# A nanobody against carboxymuconolactone decarboxylase

Our target is carboxymuconolactone decarboxylase from Corynebacterium diphtheriae: MSLHTRGLAPEFAELFARFADREVLERAQLDKETTDIVTLASLLGCGGIDEFRLRLPDVDPTLAREVTYQATAYLGIGRTRAFHQALVDAYGADEEERGTVTPETRRAAGTAKQVAYFGEQMADFWQASDINYLLAANCFGDYYTRAGLSDAARELATFFYLVAQGGVDGPAIAHAGANMNLGATREYLERCVLVMVPLVGYPRSLAALAAIKNAAESRNS

Our starting binder is this nanobody: EVQLVESGGGVVQPGRSLRLSCAASGFTLSNFVMHWVRQAPGKGLEWIGNIMWGGITNYNPSLKSLVTISRDDSTNTLYLQMNSLRAEDTAIYYCARSIFGMGKNLDDKNISWGKGTLVTVSS

Predicted starting complex, target first:
Amino acid sequence: MSLHTRGLAPEFAELFARFADREVLERAQLDKETTDIVTLASLLGCGGIDEFRLRLPDVDPTLAREVTYQATAYLGIGRTRAFHQALVDAYGADEEERGTVTPETRRAAGTAKQVAYFGEQMADFWQASDINYLLAANCFGDYYTRAGLSDAARELATFFYLVAQGGVDGPAIAHAGANMNLGATREYLERCVLVMVPLVGYPRSLAALAAIKNAAESRNS
Amino acid sequence: EVQLVESGGGVVQPGRSLRLSCAASGFTLSNFVMHWVRQAPGKGLEWIGNIMWGGITNYNPSLKSLVTISRDDSTNTLYLQMNSLRAEDTAIYYCARSIFGMGKNLDDKNISWGKGTLVTVSS
């Protein structure tokens, strides 16, 4: 009986574990790091704090911390505060400093990430409005520049915050596209969505597949 | 199938206003970044501006005071409002769709284009 079935009735626990811990993972054929990113990002997105806590003992602390810190930009502190506490409860306070920017450098560094992920059309994005400035300086500058996760891992996490949250199809399509710009195939992202199914259910998972399809088809030429 | 059909072009006197429409089909307009771009006779493409998901608009600084981009999600239609038209605004006006930000790089393979509508500003 895995940690994932604690607190479930015996028959249901076996049913769920057979699906979530065996069938899904066998079909997904993903390494542990990718599976953990998708799992934690999906639970953050859907507000699954109890399930998140149950999984932390099996996840690398730096991965869990960085996925959770970055989620704050997409979900807000209001939805993520309990998850931050769960990290402290499981691992203790994070005493490592992984930031790489200063107040003077964060906006330019964030713009460089936006260009790397979305293309040169993002170079002046920060100038268009206060919210666009904050997206460049804070979201991409303060979070995506941190050590501990690769660009690919950070964009994978972001896609799953969005699709697990639901209701943000435009941003989800854009970030599926960013994942593809960083080397992910449509088929790889679809395999990642399988991991999401037992965590958020079929409707949001089907919407995630639709976002991937839309991004992939927009890139055909 | 993705289709973008511009309309509302024609001959208009200087100083007047004109509203162009872009009817979108095959996709939900509000899930993408939608752009207006124009090409004056003998000139290159000039990006006018865009509207992103969530309704955020961005404009070419040289045109910012003269244009407004909006959309109607219930009819899946994009609009360009142009005011105080000048002879130099004579151009073919295109709507375009992308999945990313500003769209200043107009040769990106991720952009779907309409066929354009001609606006002639002439006294």

The site is mostly helical and draws on three stretches of the target: Phe118 to Asn132, Asp169 to Asn181, and Asn214 to Asn220. The nanobody meets it with its loops CDR1, CDR2 and CDR3. Numbering runs sequentially along each chain, without an antibody scheme.

Every structure and effect here is a prediction, and none is measured. We compare each trial with the baseline, the best design so far.

## The starting contacts of the three loops

Trial 1 changes the binder's asparagine 58 to aspartate, glycine 103 to glutamate and asparagine 110 to valine. The predicted effect is strongly negative. In the baseline, Asn110 rests against the target's Arg219, while Asn58 and Gly103 only graze the site. The variant has no reliable pose, so we cannot read its contacts. New negative charges may be unwelcome along a target stretch that includes Glu120 and Asp124.

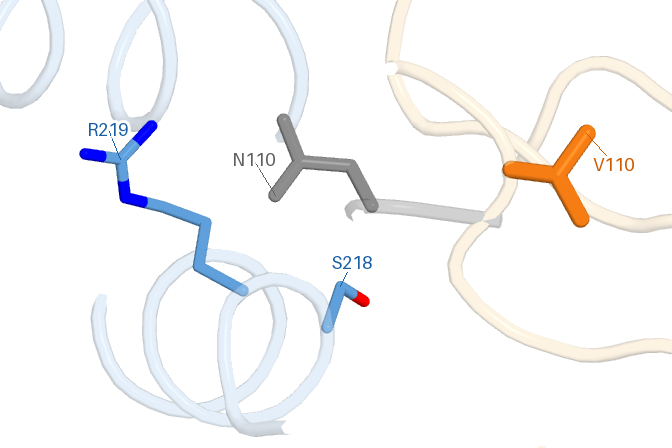
Asparagine 110 (gray) to valine (orange), laid onto the baseline pose, with the target's Ser218 and Arg219 in blue. Dashes in these pictures mark polar contacts in a single prediction; the text counts only contacts that most of the models share.

Trial 2 takes arginine 97 to isoleucine, phenylalanine 100 to isoleucine and lysine 104 to glutamate. Predicted affinity decreases sharply. Beforehand, Arg97 hydrogen-bonds to the target's Ser218, Phe100 lies against its Phe118, and Lys104 brushes its Asp124. Again the variant cannot be placed with confidence. Isoleucine's side chain cannot make that hydrogen bond, and glutamate may repel Asp124, but we cannot separate these effects.

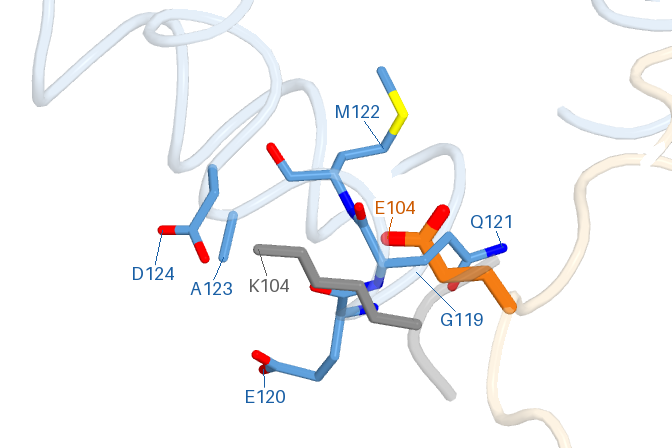
Lysine 104 to glutamate, laid onto the baseline pose, beside target residues Gly119 through Asp124.

In trial 3, the replacements are asparagine 31 to serine, methionine 52 to isoleucine and tryptophan 53 to alanine. They are predicted to weaken binding greatly. Originally Asn31 meets the target's Asp169, Gly170 and Ile173, Met52 meets its Phe125, and Trp53 covers its Gly170, Pro171 and Ala174. No dependable pose emerges. Those small target residues plausibly leave room for a broad ring, which alanine cannot supply.

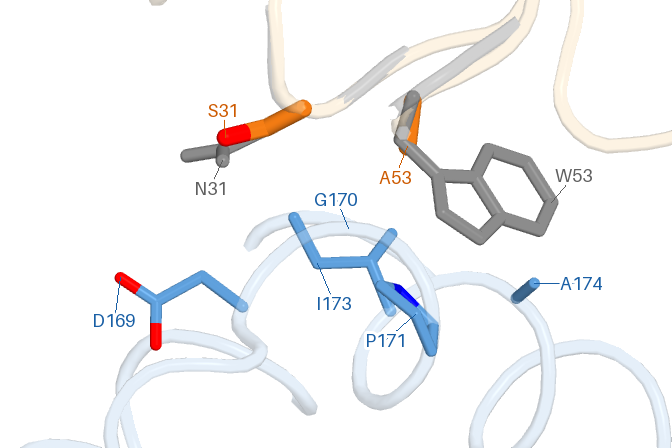
Asparagine 31 to serine and tryptophan 53 to alanine, overlaid on the baseline pose near the target's Asp169, Gly170, Pro171, Ile173 and Ala174.

Trial 4 changes isoleucine 99 to methionine, phenylalanine 100 to histidine and asparagine 110 to glutamate. This is expected to reduce affinity substantially. The baseline's Ile99 sits against the target's Ile173 and Ala215, and the new arrangement is uncertain. Flexible methionine may fit there less snugly, and polar histidine may be a poorer partner for the target's Phe118. Any attraction between glutamate and the target's Arg219 does not rescue the combination.

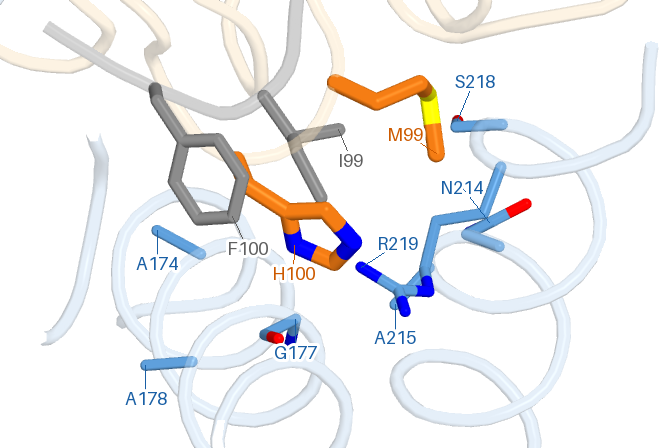
Phenylalanine 100 to histidine and isoleucine 99 to methionine, overlaid on the baseline pose near the target's Ala174, Gly177, Ala215 and Ser218.

Trial 5 brings asparagine 31 to histidine, phenylalanine 32 to leucine and methionine 102 to valine. Predicted affinity decreases by a wide margin. Phe32 starts out against the target's Ile173 and Asn214, and Met102 against its Gln121 and Phe125. Smaller side chains might fall short of these partners, though without a trustworthy pose that remains an inference.

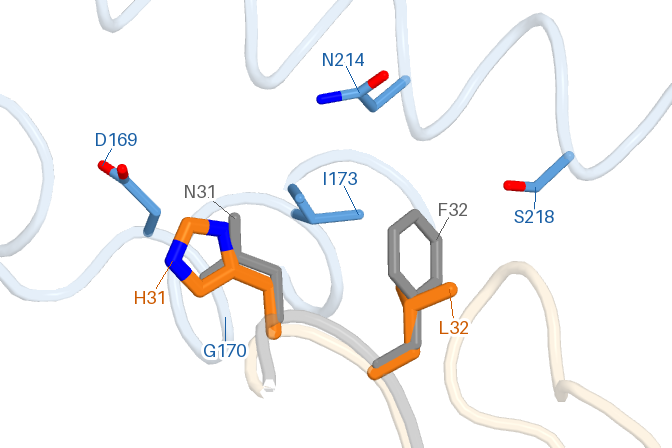
Asparagine 31 to histidine and phenylalanine 32 to leucine, laid onto the baseline pose by the target's Asp169, Ile173 and Asn214.

For trial 6, we have phenylalanine 32 to histidine, isoleucine 99 to aspartate and methionine 102 to threonine. The predicted effect is heavily negative. Each replacement puts a polar group where a hydrophobic one meets the target's Ile173 or Phe125, and the variant finds no convincing placement. Burying aspartate's charge could be especially costly.

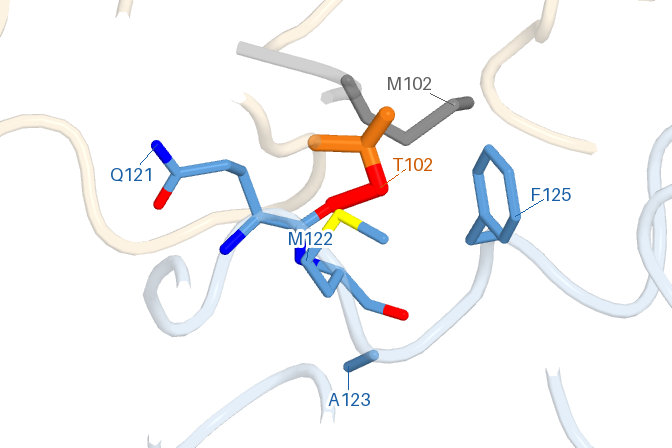
Methionine 102 to threonine, with the target's Gln121, Met122, Ala123 and Phe125.

## The flanks of the site

Trial 7 changes isoleucine 56 to phenylalanine, asparagine 58 to glutamine and asparagine 110 to tryptophan. Predicted affinity increases greatly, and this becomes the baseline. Ile56 and Asn58 only skim the target, whereas Phe56 reaches its Ser129 and Ile131, and Gln58 rests on its Ala128 and hydrogen-bonds to its Asn132.

In CDR3, Trp110 keeps the contact with the target's Arg219, spreads across Gly177, Met180, Asn181 and Ser218, and hydrogen-bonds to Asn181. The binder's Ile111 backbone gains a hydrogen bond to the target's Asn220, while CDR1 gives up packing against Asp169 and Asn214. The larger side chains seem to reach underused surface, but the credit belongs to the set.

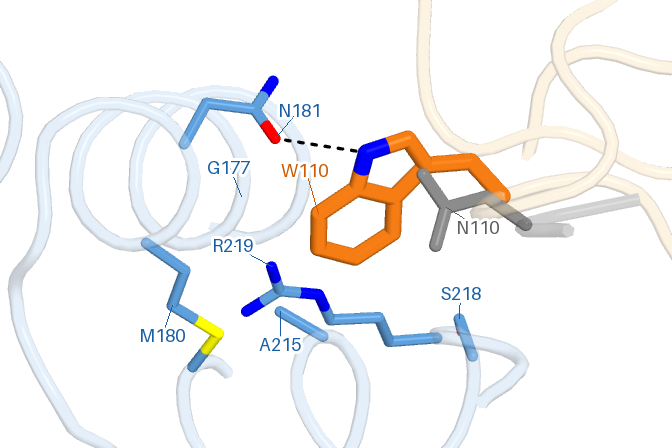
Asparagine 110 to tryptophan, with the target's Gly177, Met180, Asn181, Ser218 and Arg219.

Trial 8 takes asparagine 31 to leucine and aspartate 108 to serine. The pair is predicted to strengthen binding, and both carry forward into the baseline. Position 31 lies against the target's Ile173 before and after, while position 108 trades a faint contact with its Asn220 for one with its Gln121. These contacts do little to explain the gain. Leucine may simply suit a hydrophobic neighbor better.

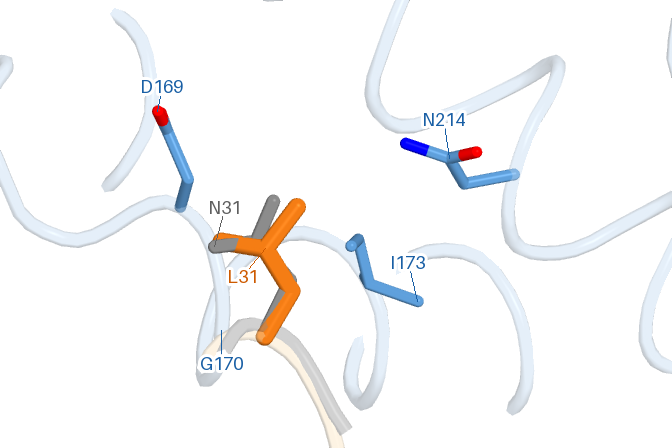
Asparagine 31 to leucine, with the target's Asp169, Gly170, Ile173 and Asn214.

## The aromatic side chains

Trial 9 changes phenylalanine 32 to threonine and phenylalanine 100 to arginine. This is expected to reduce affinity severely. In the current baseline, Phe32 makes only glancing contact, while Phe100 nestles against the target's Phe118 and Ala174. We have no reliable pose for the variant, but a charged arginine seems ill suited to that nonpolar patch.

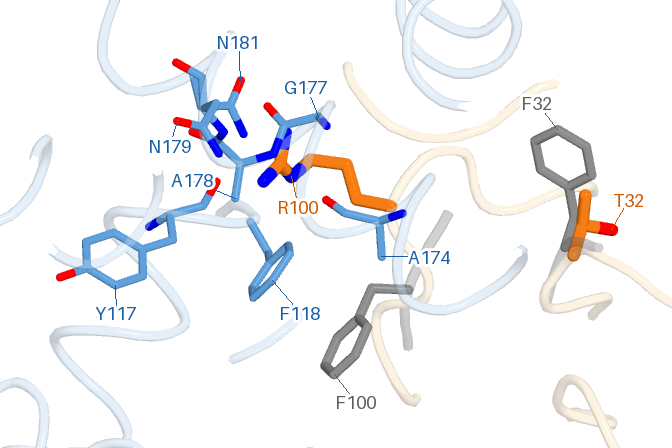
Phenylalanine 100 to arginine and phenylalanine 32 to threonine, overlaid on the baseline pose near the target's Tyr117, Phe118, Ala174 and Asn181.

Trial 10 pairs phenylalanine 100 to valine with glycine 101 to glutamate. Predicted affinity decreases steeply. Valine removes the ring facing the target's Phe118. Gly101 lightly touches the target's Gln121, Met122 and Phe125, where there may be little room for a charged side chain. The new pose is too uncertain to test either idea.

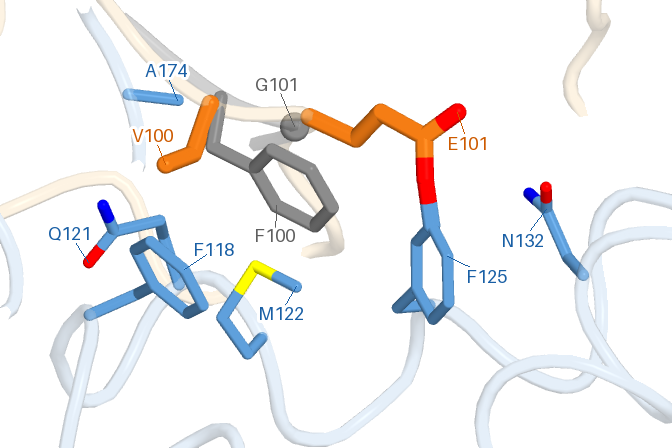
Phenylalanine 100 to valine and glycine 101 to glutamate, with the target's Phe118, Gln121, Met122, Phe125 and Ala174.

In trial 11, we see phenylalanine 100 to isoleucine and tryptophan 110 to serine. The predicted effect is strongly negative. Ile100 still meets the target's Phe118 and Ala174, and adds Met122. Ser110, however, loses the tryptophan's whole patch and merely brushes the target's Gln121. The binder's Lys109 also loses its packing against Arg219 and a backbone hydrogen bond with Asn220. The contacts point toward position 110, without clearing position 100.

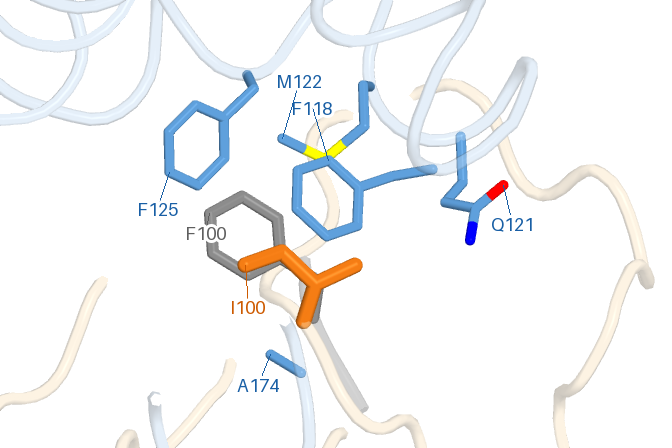
Phenylalanine 100 to isoleucine, with the target's Phe118, Met122, Phe125 and Ala174.

Trial 12 changes leucine 31 to tryptophan and tryptophan 110 to asparagine. Together they are predicted to weaken binding greatly. Trp31 keeps the target's Ile173 and adds Asp169, but Asn110 retains only a slight touch on Arg219. The binder's Lys104 and Lys109 stop packing against Asp124 and Arg219, respectively. A large ring in CDR1 apparently cannot make up for the one removed from CDR3.

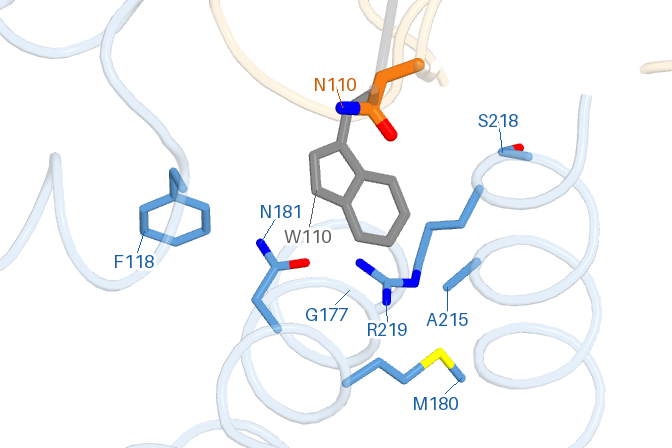
Tryptophan 110 to asparagine, with the target's Gly177, Met180, Asn181 and Arg219.

Trial 13 combines leucine 31 to phenylalanine, phenylalanine 56 to serine and tryptophan 110 to asparagine. Predicted affinity decreases sharply. Phe31 adds contact with the target's Asp169, and the binder gains packing against Asn214 and Ala215. Yet Ser56 loses hold of the target's Ile131, Asn110 only skims Ser218 and Arg219, and the backbone hydrogen bond between the binder's Gly103 and the target's Gln121 disappears. These losses seem to outweigh the gains.

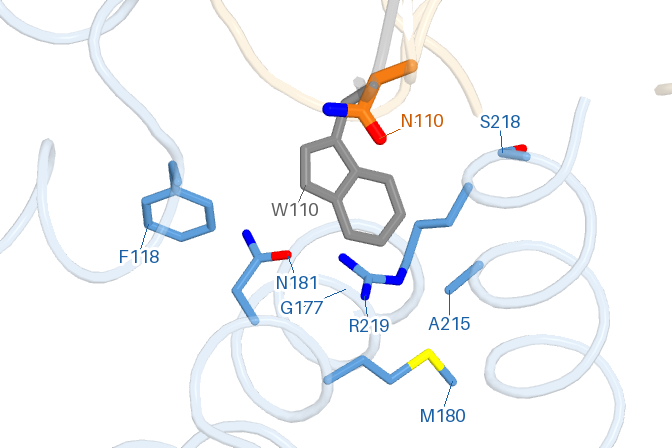
Tryptophan 110 to asparagine, with the target's Phe118, Met180, Ala215, Ser218 and Arg219.

Trial 14 takes phenylalanine 56 to isoleucine and tryptophan 110 to asparagine, restoring both starting residues. This is expected to reduce affinity substantially. Ile56 has no stable partner, Asn110 hardly reaches the target's Ser218 and Arg219, and the binder's Gly103 again loses its hydrogen bond. Gln58 is still present, so one or both rings evidently matter.

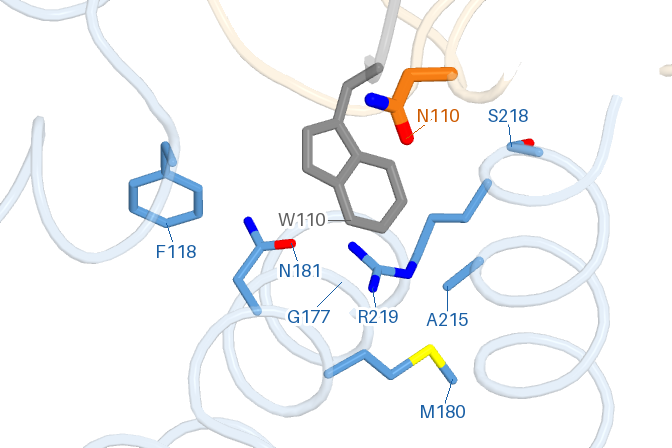
Tryptophan 110 to asparagine, with the target's Gly177, Met180, Asn181 and Ser218.

## The middle of CDR3

Trial 15 changes glycine 103 to tyrosine and serine 108 to alanine. Predicted affinity is essentially unchanged, and the baseline stays. Tyr103 lies against the target's Asp124, Phe125 and Ala128, in place of glycine's backbone hydrogen bond to Gln121. The binder's Lys104 loses its packing against Asp124, and position 108 remains marginal. The gains and losses may roughly cancel.

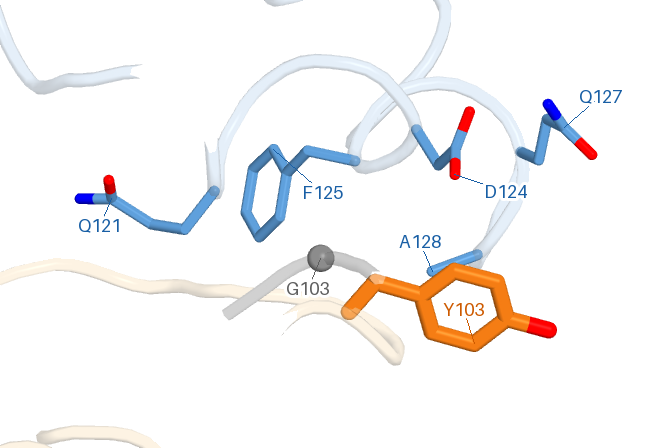
Glycine 103 to tyrosine, with the target's Gln121, Asp124, Phe125, Gln127 and Ala128.

## The whole interface

The best design comes from trial 8 and carries Leu31, Phe56, Gln58, Ser108 and Trp110. Its predicted affinity is far above the start's, with moderate confidence in the modelled interface.

Here is its sequence: EVQLVESGGGVVQPGRSLRLSCAASGFTLSLFVMHWVRQAPGKGLEWIGNIMWGGFTQYNPSLKSLVTISRDDSTNTLYLQMNSLRAEDTAIYYCARSIFGMGKNLDSKWISWGKGTLVTVSS

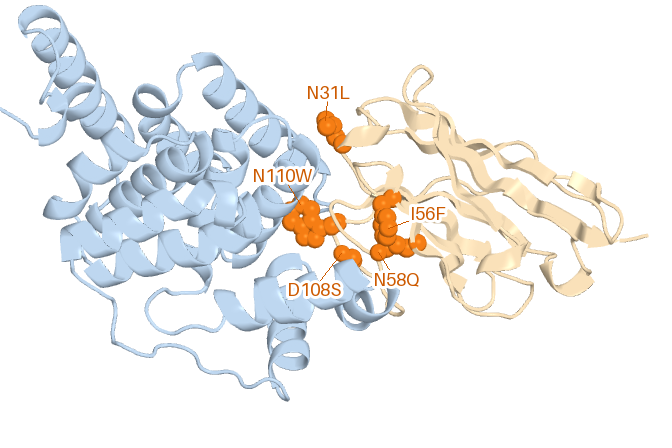
The final complex, with the target in pale blue, the binder in pale orange and side chains that differ from the start as orange spheres.

So what does this target want? The predictions favor large side chains on its flanks: tryptophan at binder position 110 over the target's Met180, Asn181 and Arg219, phenylalanine at 56 against Ile131, and glutamine at 58 reaching Asn132. Every variant that removes Trp110 fares far worse, although none changes it alone.

They also favor keeping hydrophobic cover over the target's Phe118 and Gly170 to Ala174, supplied by the binder's Trp53, Ile99, Phe100 and perhaps Leu31. Arg97 against the target's Ser218 and backbone hydrogen bonds from CDR3 round out the interface, while position 103 appears to tolerate a ring. What the predictions discourage are combinations that shrink the main aromatic side chains or put polar and charged groups on the nonpolar patches.